# Shaping a minibinder against a Paracoccus TfoX domain protein

We start with a minibinder of 71 residues, which lays its second and third helices, and the loop between them, against a TfoX N-terminal domain-containing protein from Paracoccus.

Here is the target: MARDARLEGAMRRDLGALPGLTERPMFGGLCFLLNRHMLCAIRQEGAMVRVGPARQAKVLAMTDVAPMIHQGRPSAGRVWLAGDSLSDDKTRARLAARAPETVRALPPKE

And here is the starting design: SRRLRRKMKRKLMKYQRKRYKELIKKNGRKPTEDEYWAVADEFLGMEDFSELDLDDLVDITLDVVDYFKSL

The two are predicted to dock like this:
Amino acid sequence: MARDARLEGAMRRDLGALPGLTERPMFGGLCFLLNRHMLCAIRQEGAMVRVGPARQAKVLAMTDVAPMIHQGRPSAGRVWLAGDSLSDDKTRARLAARAPETVRALPPKE
Amino acid sequence: SRRLRRKMKRKLMKYQRKRYKELIKKNGRKPTEDEYWAVADEFLGMEDFSELDLDDLVDITLDVVDYFKSL
């Protein structure tokens, strides 16, 4: 388990100054949250990213994107990216744009 | 999964209470922001949460850390 400040910084720049955006160490990496909903979790080896069920198939068609496996099954609306793919500015920017859209559609947390 | 949520929350509360007391005793001060989160992440790395939804896991962790920070 390892933090990767470079990948974290790149994602921070792409997410920008969103109202309600927070960062918390979780899952051996850095978790970005919007109004307490997880957007992504960044580690040296890669990231889990929330893309939403509606966009999951399209995102999985991208090179080096894999299903996020939880409970022995693909986790709906979540994908896994290896660190190399997360380093690609275009791939990361596309996912950073989609994660907040999906989270804003979720019920507010109190 | 309400039973699983309560079980996980209870385990996290117990672990964090013990660890924060140890840190306070060792350092003579309240835990820092980084320490509050590092302790929670220790427990997340020690337990098998594969049966709990990831959103629930995040939500419970945030709530428990916030609770201890408020003391």

All the structures and effects we will discuss are predictions from a structural model, plausible but untested by experiment.

On binder helix 2, Trp37 rests against the target's Arg24, Pro25 and Met26, while Asp41 hydrogen-bonds to the target backbone at Phe27 and Gly28. The connecting loop runs past target His70 and Gln71. Helix 3 brings Leu54, Leu57, Val58, Thr61 and Leu62 to a surface that includes target Met26, Phe27 and His70. It also makes salt bridges: Asp55 to target Arg50 and Arg78, Asp59 to target Arg36 and Lys109, and Asp63 and Asp66 to that same Arg36.

At each step, a script alters the best sequence so far, which we will call the working design, and we compare the two.

## The connecting loop and the acidic face of helix 3

Our first step combines p.Leu44Phe, p.Phe49Tyr and p.Glu51Leu, and the variant ranks about level with the start. Positions 44 and 49 lose faint contacts with target Phe27 and His70, and position 51 loses its backbone hydrogen bond to target Gln71. A new salt bridge from binder Glu33 to target Arg24 may compensate. We keep the starting design.

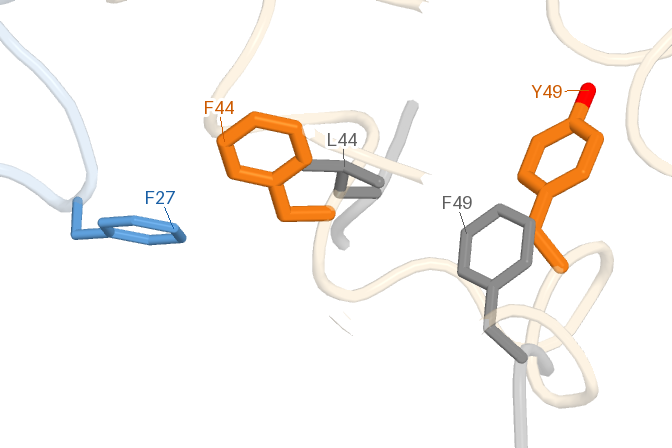
Here are p.Leu44Phe and p.Phe49Tyr near target Phe27, with the old binder laid onto the new pose, old side chains gray, new ones orange and target residues blue. Only one of the repeated predictions is pictured each time, with dashes for its possible hydrogen bonds; the text follows the consensus of the predictions, so the two can differ.

Next come p.Asp55Gln and p.Val58Trp. Predicted affinity falls sharply, and the binder can no longer be placed reliably. Glutamine lacks the charge that paired Asp55 with target Arg50 and Arg78, and tryptophan may be too bulky for valine's place against target Met26, Phe27 and Met38. Either could be responsible.

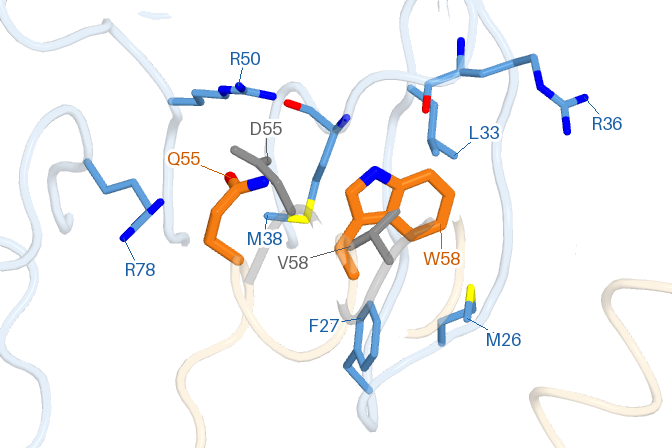
The changes p.Val58Trp and p.Asp55Gln appear with target Met26, Phe27, Met38, Arg50 and Arg78.

Pair p.Asp55Gln with p.Asp59Glu instead, and the variant again ranks far worse, its placement uncertain. Glutamate keeps the charge that Asp59 offered target Arg36 and Lys109, though on a longer arm. Suspicion falls on the shared loss of Asp55, but neither step isolates it.

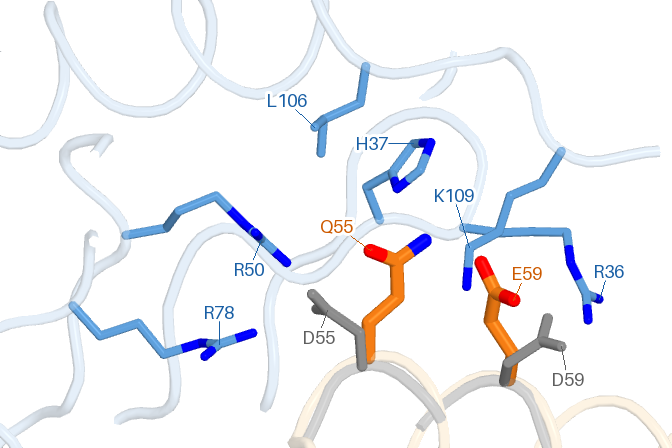
With the variant laid onto the earlier pose, p.Asp55Gln and p.Asp59Glu are shown near target Arg36, Arg50, Arg78 and Lys109.

Now we try p.Val58Ala with p.Asp63Glu, which is computed to be unfavorable. Alanine still meets target Met26 and Phe27 but cannot reach Met38, and Glu63 drops the salt bridge to target Arg36. Thinner packing and a lost charge pair seem to outweigh gains elsewhere, including a bridge from binder Asp53 to target Arg78.

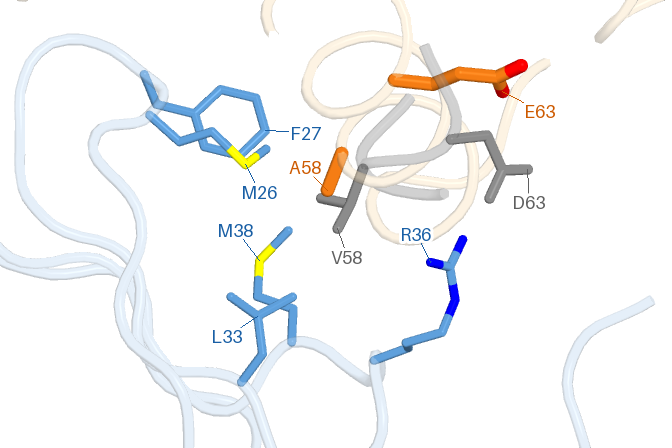
Target Met26, Phe27, Arg36 and Met38 accompany p.Val58Ala and p.Asp63Glu.

## Both helices around the target's Met26 and Phe27

With p.Trp37Tyr and p.Leu54Ser, predicted affinity rises, and this becomes the working design. Tyrosine covers target Arg24, Pro25 and Met26, as tryptophan did. Serine trades leucine's packing against target His70 and Arg78 for a hydrogen bond to that arginine. Binder Glu33 now meets target Pro25, and binder Asp34 pairs with target Arg3, so perhaps the smaller ring lets helix 2 settle more comfortably.

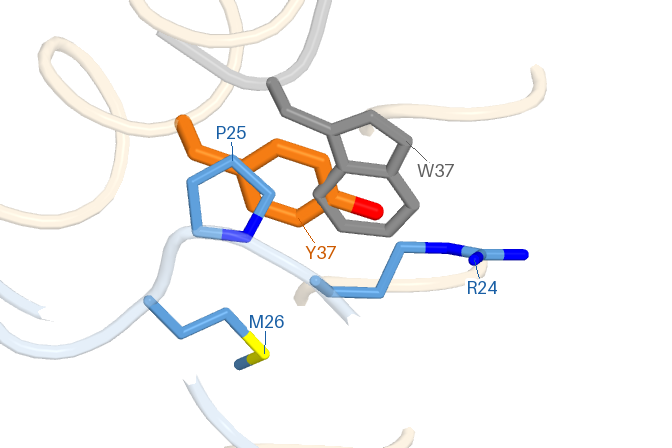
We see p.Trp37Tyr beside target Arg24, Pro25 and Met26.

The next step, p.Asp41Leu with p.Leu62Lys, ranks far lower, and the binder sits differently. Leucine's side chain cannot accept hydrogen bonds from the target backbone at Phe27 and Gly28, and lies instead against target Phe27, Ala41, Arg43 and Met48. Lys62 loses leucine's hold on target Arg24, Leu33 and Arg36, plausibly because the arginines repel it.

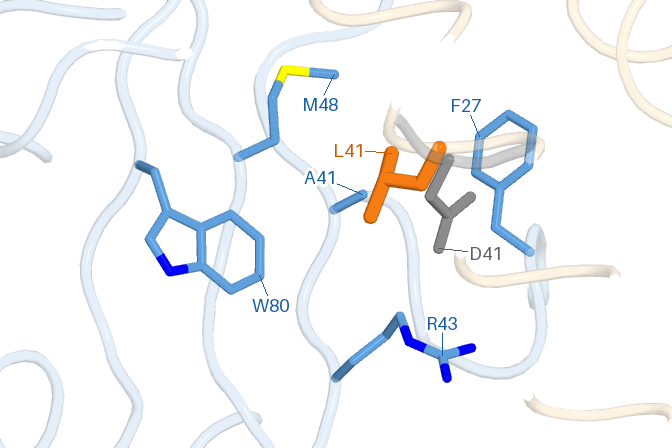
The old binder is laid onto the new pose to show p.Asp41Leu with target Phe27, Ala41, Arg43 and Met48.

What about p.Tyr37Trp with p.Val58Ile? The pair ranks worse. Tryptophan touches the same residues as tyrosine, but the recently gained contacts of binder Glu33 and Asp34 disappear, which fits our idea about the smaller ring. Ile58 keeps target Phe27 and Met38 while losing Met26, so it could share the cost.

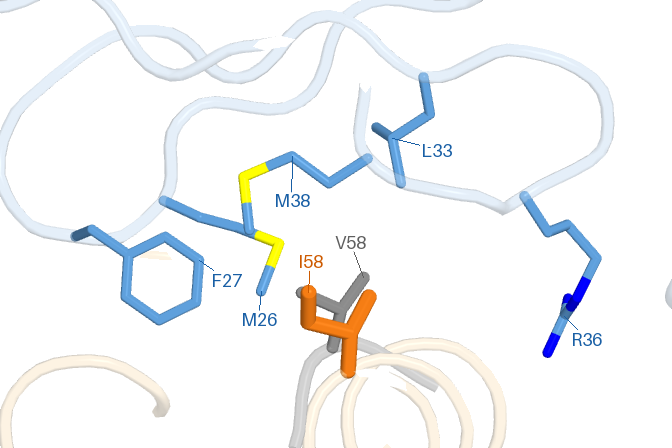
This view places p.Val58Ile among target Met26, Phe27 and Met38.

Take p.Asp34Trp, p.Phe49Thr and p.Leu57Tyr together, and the design ranks higher, so all three go forward. Where Phe49 only grazed target Gln71, the small, polar threonine hydrogen-bonds to it and to target His70. Tyr57 reaches target Phe27, which leucine had stopped contacting. Trp34 exchanges the salt bridge to target Arg3 for contact with target Met1. Any of these could contribute.

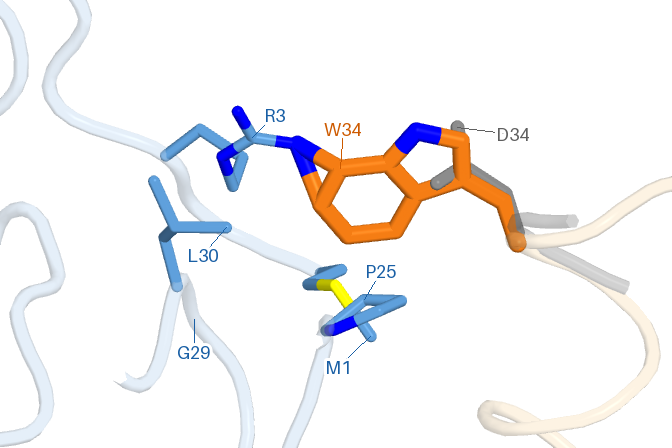
The change p.Asp34Trp is drawn with target Met1, Arg3 and Pro25.

Then p.Trp34Asp and p.Ser54Leu restore two starting residues. The combination is computed to be favorable and becomes our working design. Asp34 leaves target Met1 and only brushes target Arg3 and Pro25. Leu54 gives up serine's hydrogen bond to lie against target His70 and Arg78, and binder Glu51 gains a salt bridge to target Arg73. Notice that a change can travel in an improved variant without being needed later.

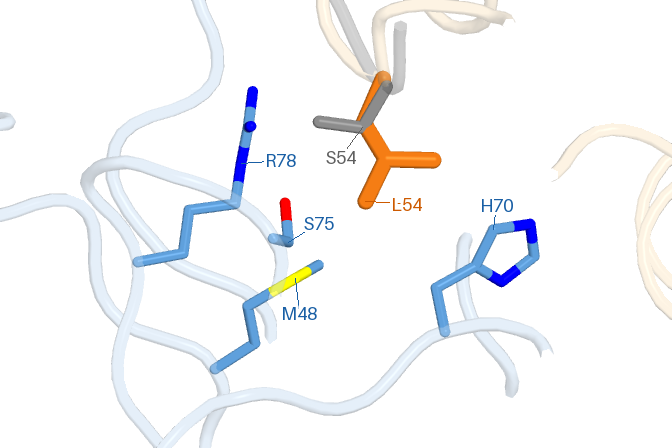
Around p.Ser54Leu are target Met48, His70, Ser75 and Arg78.

## The target's backbone at Gly28 and its surface near His70

Under p.Arg5Tyr, p.Asp41Asn and p.Asp48Leu, predicted affinity falls. Position 5 stays off the interface, and position 48 goes from grazing target Gln71 to resting on target His70. The likelier cost is at 41, where neutral asparagine bonds to the backbone of target Pro25 instead of Phe27 and Gly28. A carboxylate is well suited to neighboring backbone NH groups, and an amide is an imperfect substitute.

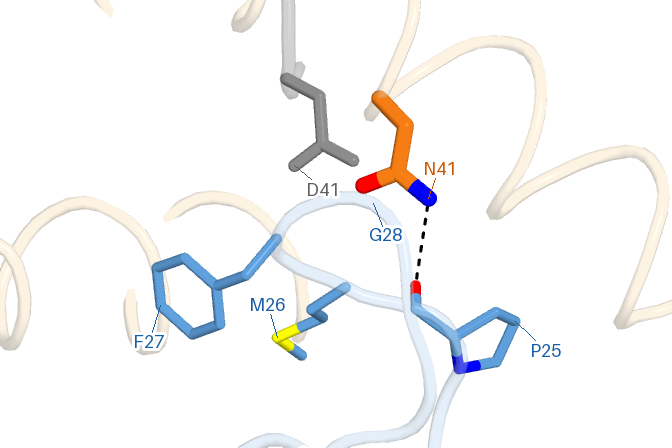
Target Pro25, Met26, Phe27 and Gly28 frame p.Asp41Asn.

We move to p.Ser50Gly with p.Leu54Asp, which ranks lower. Asp54 forms a salt bridge with target Arg78 and touches target Phe27, but gives up leucine's contact with target His70. Stripping water from a carboxylate may cost more than the bridge repays. Gly50 keeps its backbone bond to target Gln71, while both it and binder Glu51 lose target Arg73.

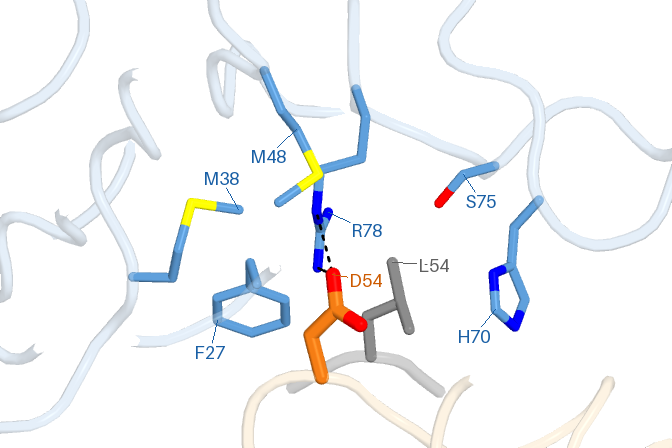
Here p.Leu54Asp is shown with target Phe27, His70 and Arg78.

Together, p.Leu44Lys, p.Glu47Asn and p.Val58Ile leave predicted affinity essentially unchanged, so the working design stays. Lys44 still lies against target Phe27 and now hydrogen-bonds to target His70. Positions 44 and 47 both keep their bonds to target Gln71, which come from the backbone. Ile58 adds target Met38 to valine's contacts, though binder Thr49 and Leu54 lose contacts with target His70. Isoleucine looks tolerable here, which points toward Trp37 as the trouble in their earlier pairing.

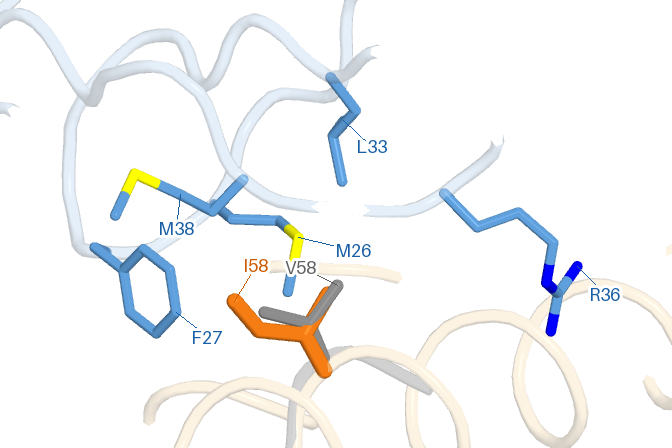
The close-up shows p.Val58Ile with target Met26, Phe27, Leu33 and Met38.

A variant with p.Tyr36Leu and p.Leu54Ser ranks about the same and is not carried forward. Neither residue at 36 engages the target. Serine again replaces packing against target His70 and Arg78 with a hydrogen bond to the arginine, apparently an even trade. That hints that the earlier gains involving position 54 owed more to the accompanying changes.

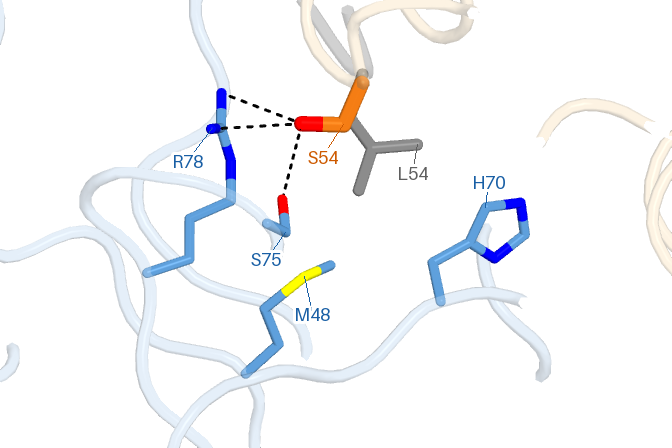
We view p.Leu54Ser alongside target Met48, His70, Ser75 and Arg78.

Combining p.Glu51Gly with p.Leu54Asp is computed to be unfavorable. Glycine removes the salt bridge to target Arg73, and Asp54 again pairs with target Arg78 while leaving target His70. It is tempting to blame the aspartate, but both variants carrying it also put a flexible glycine in the loop and lose the same bridge, so we cannot separate the causes.

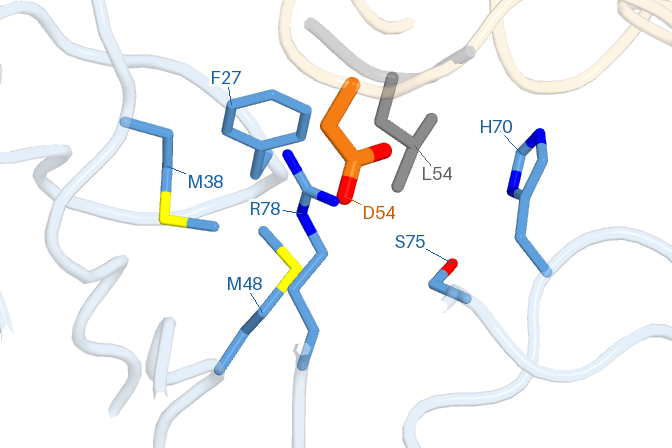
Target Phe27, Met48, His70 and Arg78 are drawn around p.Leu54Asp.

## The target's arginines and neighboring loops

When we make p.Tyr37Phe and p.Leu62Lys, predicted affinity falls steeply. Phenylalanine preserves the ring's contacts with target Arg24, Pro25 and Met26. Lysine keeps target Arg24 but loses Arg36, and binder Tyr57 comes away from target Phe27. Both variants with Lys62 fare very poorly, suggesting that positive charge is unwelcome between these arginines, although the missing hydroxyl at 37 may also matter.

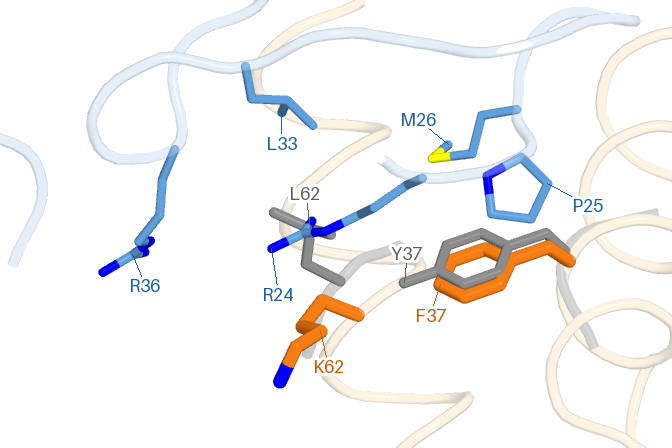
Both p.Tyr37Phe and p.Leu62Lys appear with target Arg24, Pro25, Met26, Leu33 and Arg36.

The pair p.Asp41Ser and p.Thr49Lys ranks worse. Serine seems too short to reach the target backbone at Phe27 and Gly28, and makes no lasting contact. Lys49 retains a backbone bond to target Gln71 but loses threonine's side-chain bonds to target His70 and Gln71. Binder Leu44 also loses its packing, so the cost may be spread along the interface.

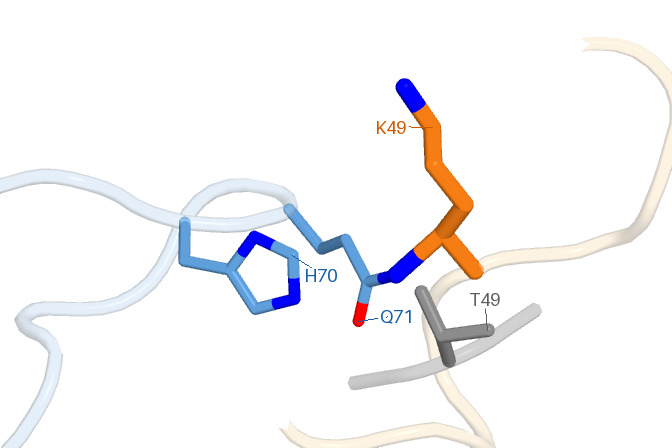
The change p.Thr49Lys sits beside target His70 and Gln71.

Consider p.Asp41Gln with p.Asp55Glu: this variant ranks far lower. Gln41 hydrogen-bonds to the target backbone at Met26 and Gly28, rather than Phe27 and Gly28. Glu55 keeps the bridges to target Arg50 and Arg78 and adds target Lys109. These contacts alone do not explain so large a drop. The longer side chains may displace their neighbors, since binder Tyr37 loses target Met26 and binder Leu44 loses target Phe27.

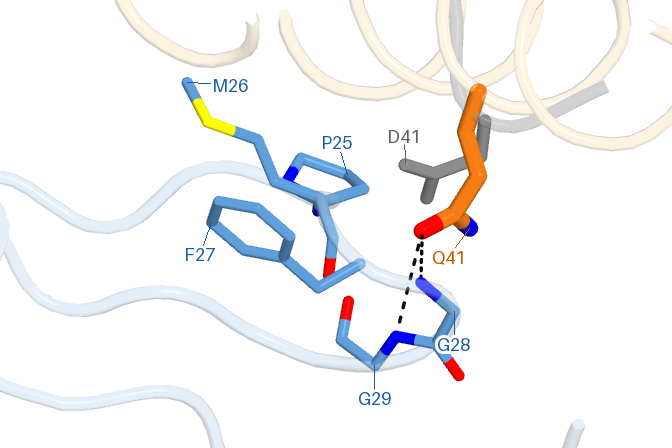
With the old binder laid onto the new pose, p.Asp41Gln is shown along target Pro25 through Gly29.

## The whole interface

The best design overall is the working design we reached on restoring Asp34 and Leu54. It differs from the start by p.Trp37Tyr, p.Phe49Thr and p.Leu57Tyr, ranks far higher, and has a confidently predicted interface.

Its sequence is: SRRLRRKMKRKLMKYQRKRYKELIKKNGRKPTEDEYYAVADEFLGMEDTSELDLDDYVDITLDVVDYFKSL

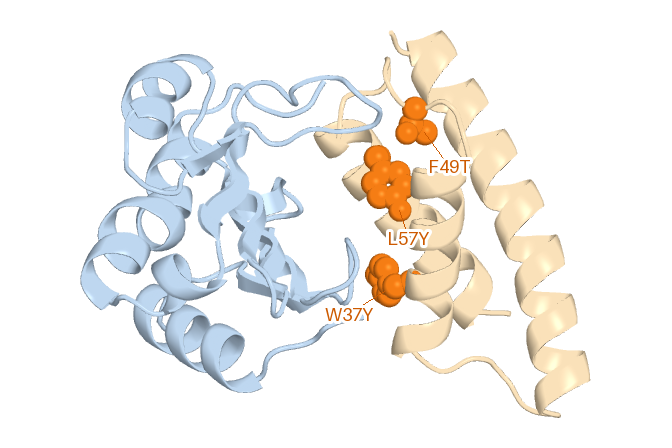
The final complex has the target in pale blue and the binder in pale orange, with side chains that differ from the start as orange spheres.

So what does this target want? Our changes always come in groups, so the preferences at single positions are inferences. On helix 2, the predictions favor tyrosine at 37, against target Arg24, Pro25 and Met26, and aspartate at 41, facing the target backbone at Phe27 and Gly28. In the loop, they favor threonine at 49, whose hydroxyl serves target His70 and Gln71, with backbone hydrogen bonds on either side.

On helix 3, they favor tyrosine at 57 and valine or isoleucine at 58, covering target Met26 and Phe27, along with leucine at 62 and an uncharged leucine or serine at 54. Aspartates meet the surrounding positive charge: binder Asp55 with target Arg50 and Arg78, Asp59 with target Arg36 and Lys109, and Asp63 with target Arg36.

The predictions argue against lysine at 62, a tiny or very bulky residue at 58, and aspartate at 54 combined with a glycine in the loop. They also favor leaving binder Asp41 and Asp55 alone, since every variant that replaces either ranks lower, even when the substitute is a close chemical relative.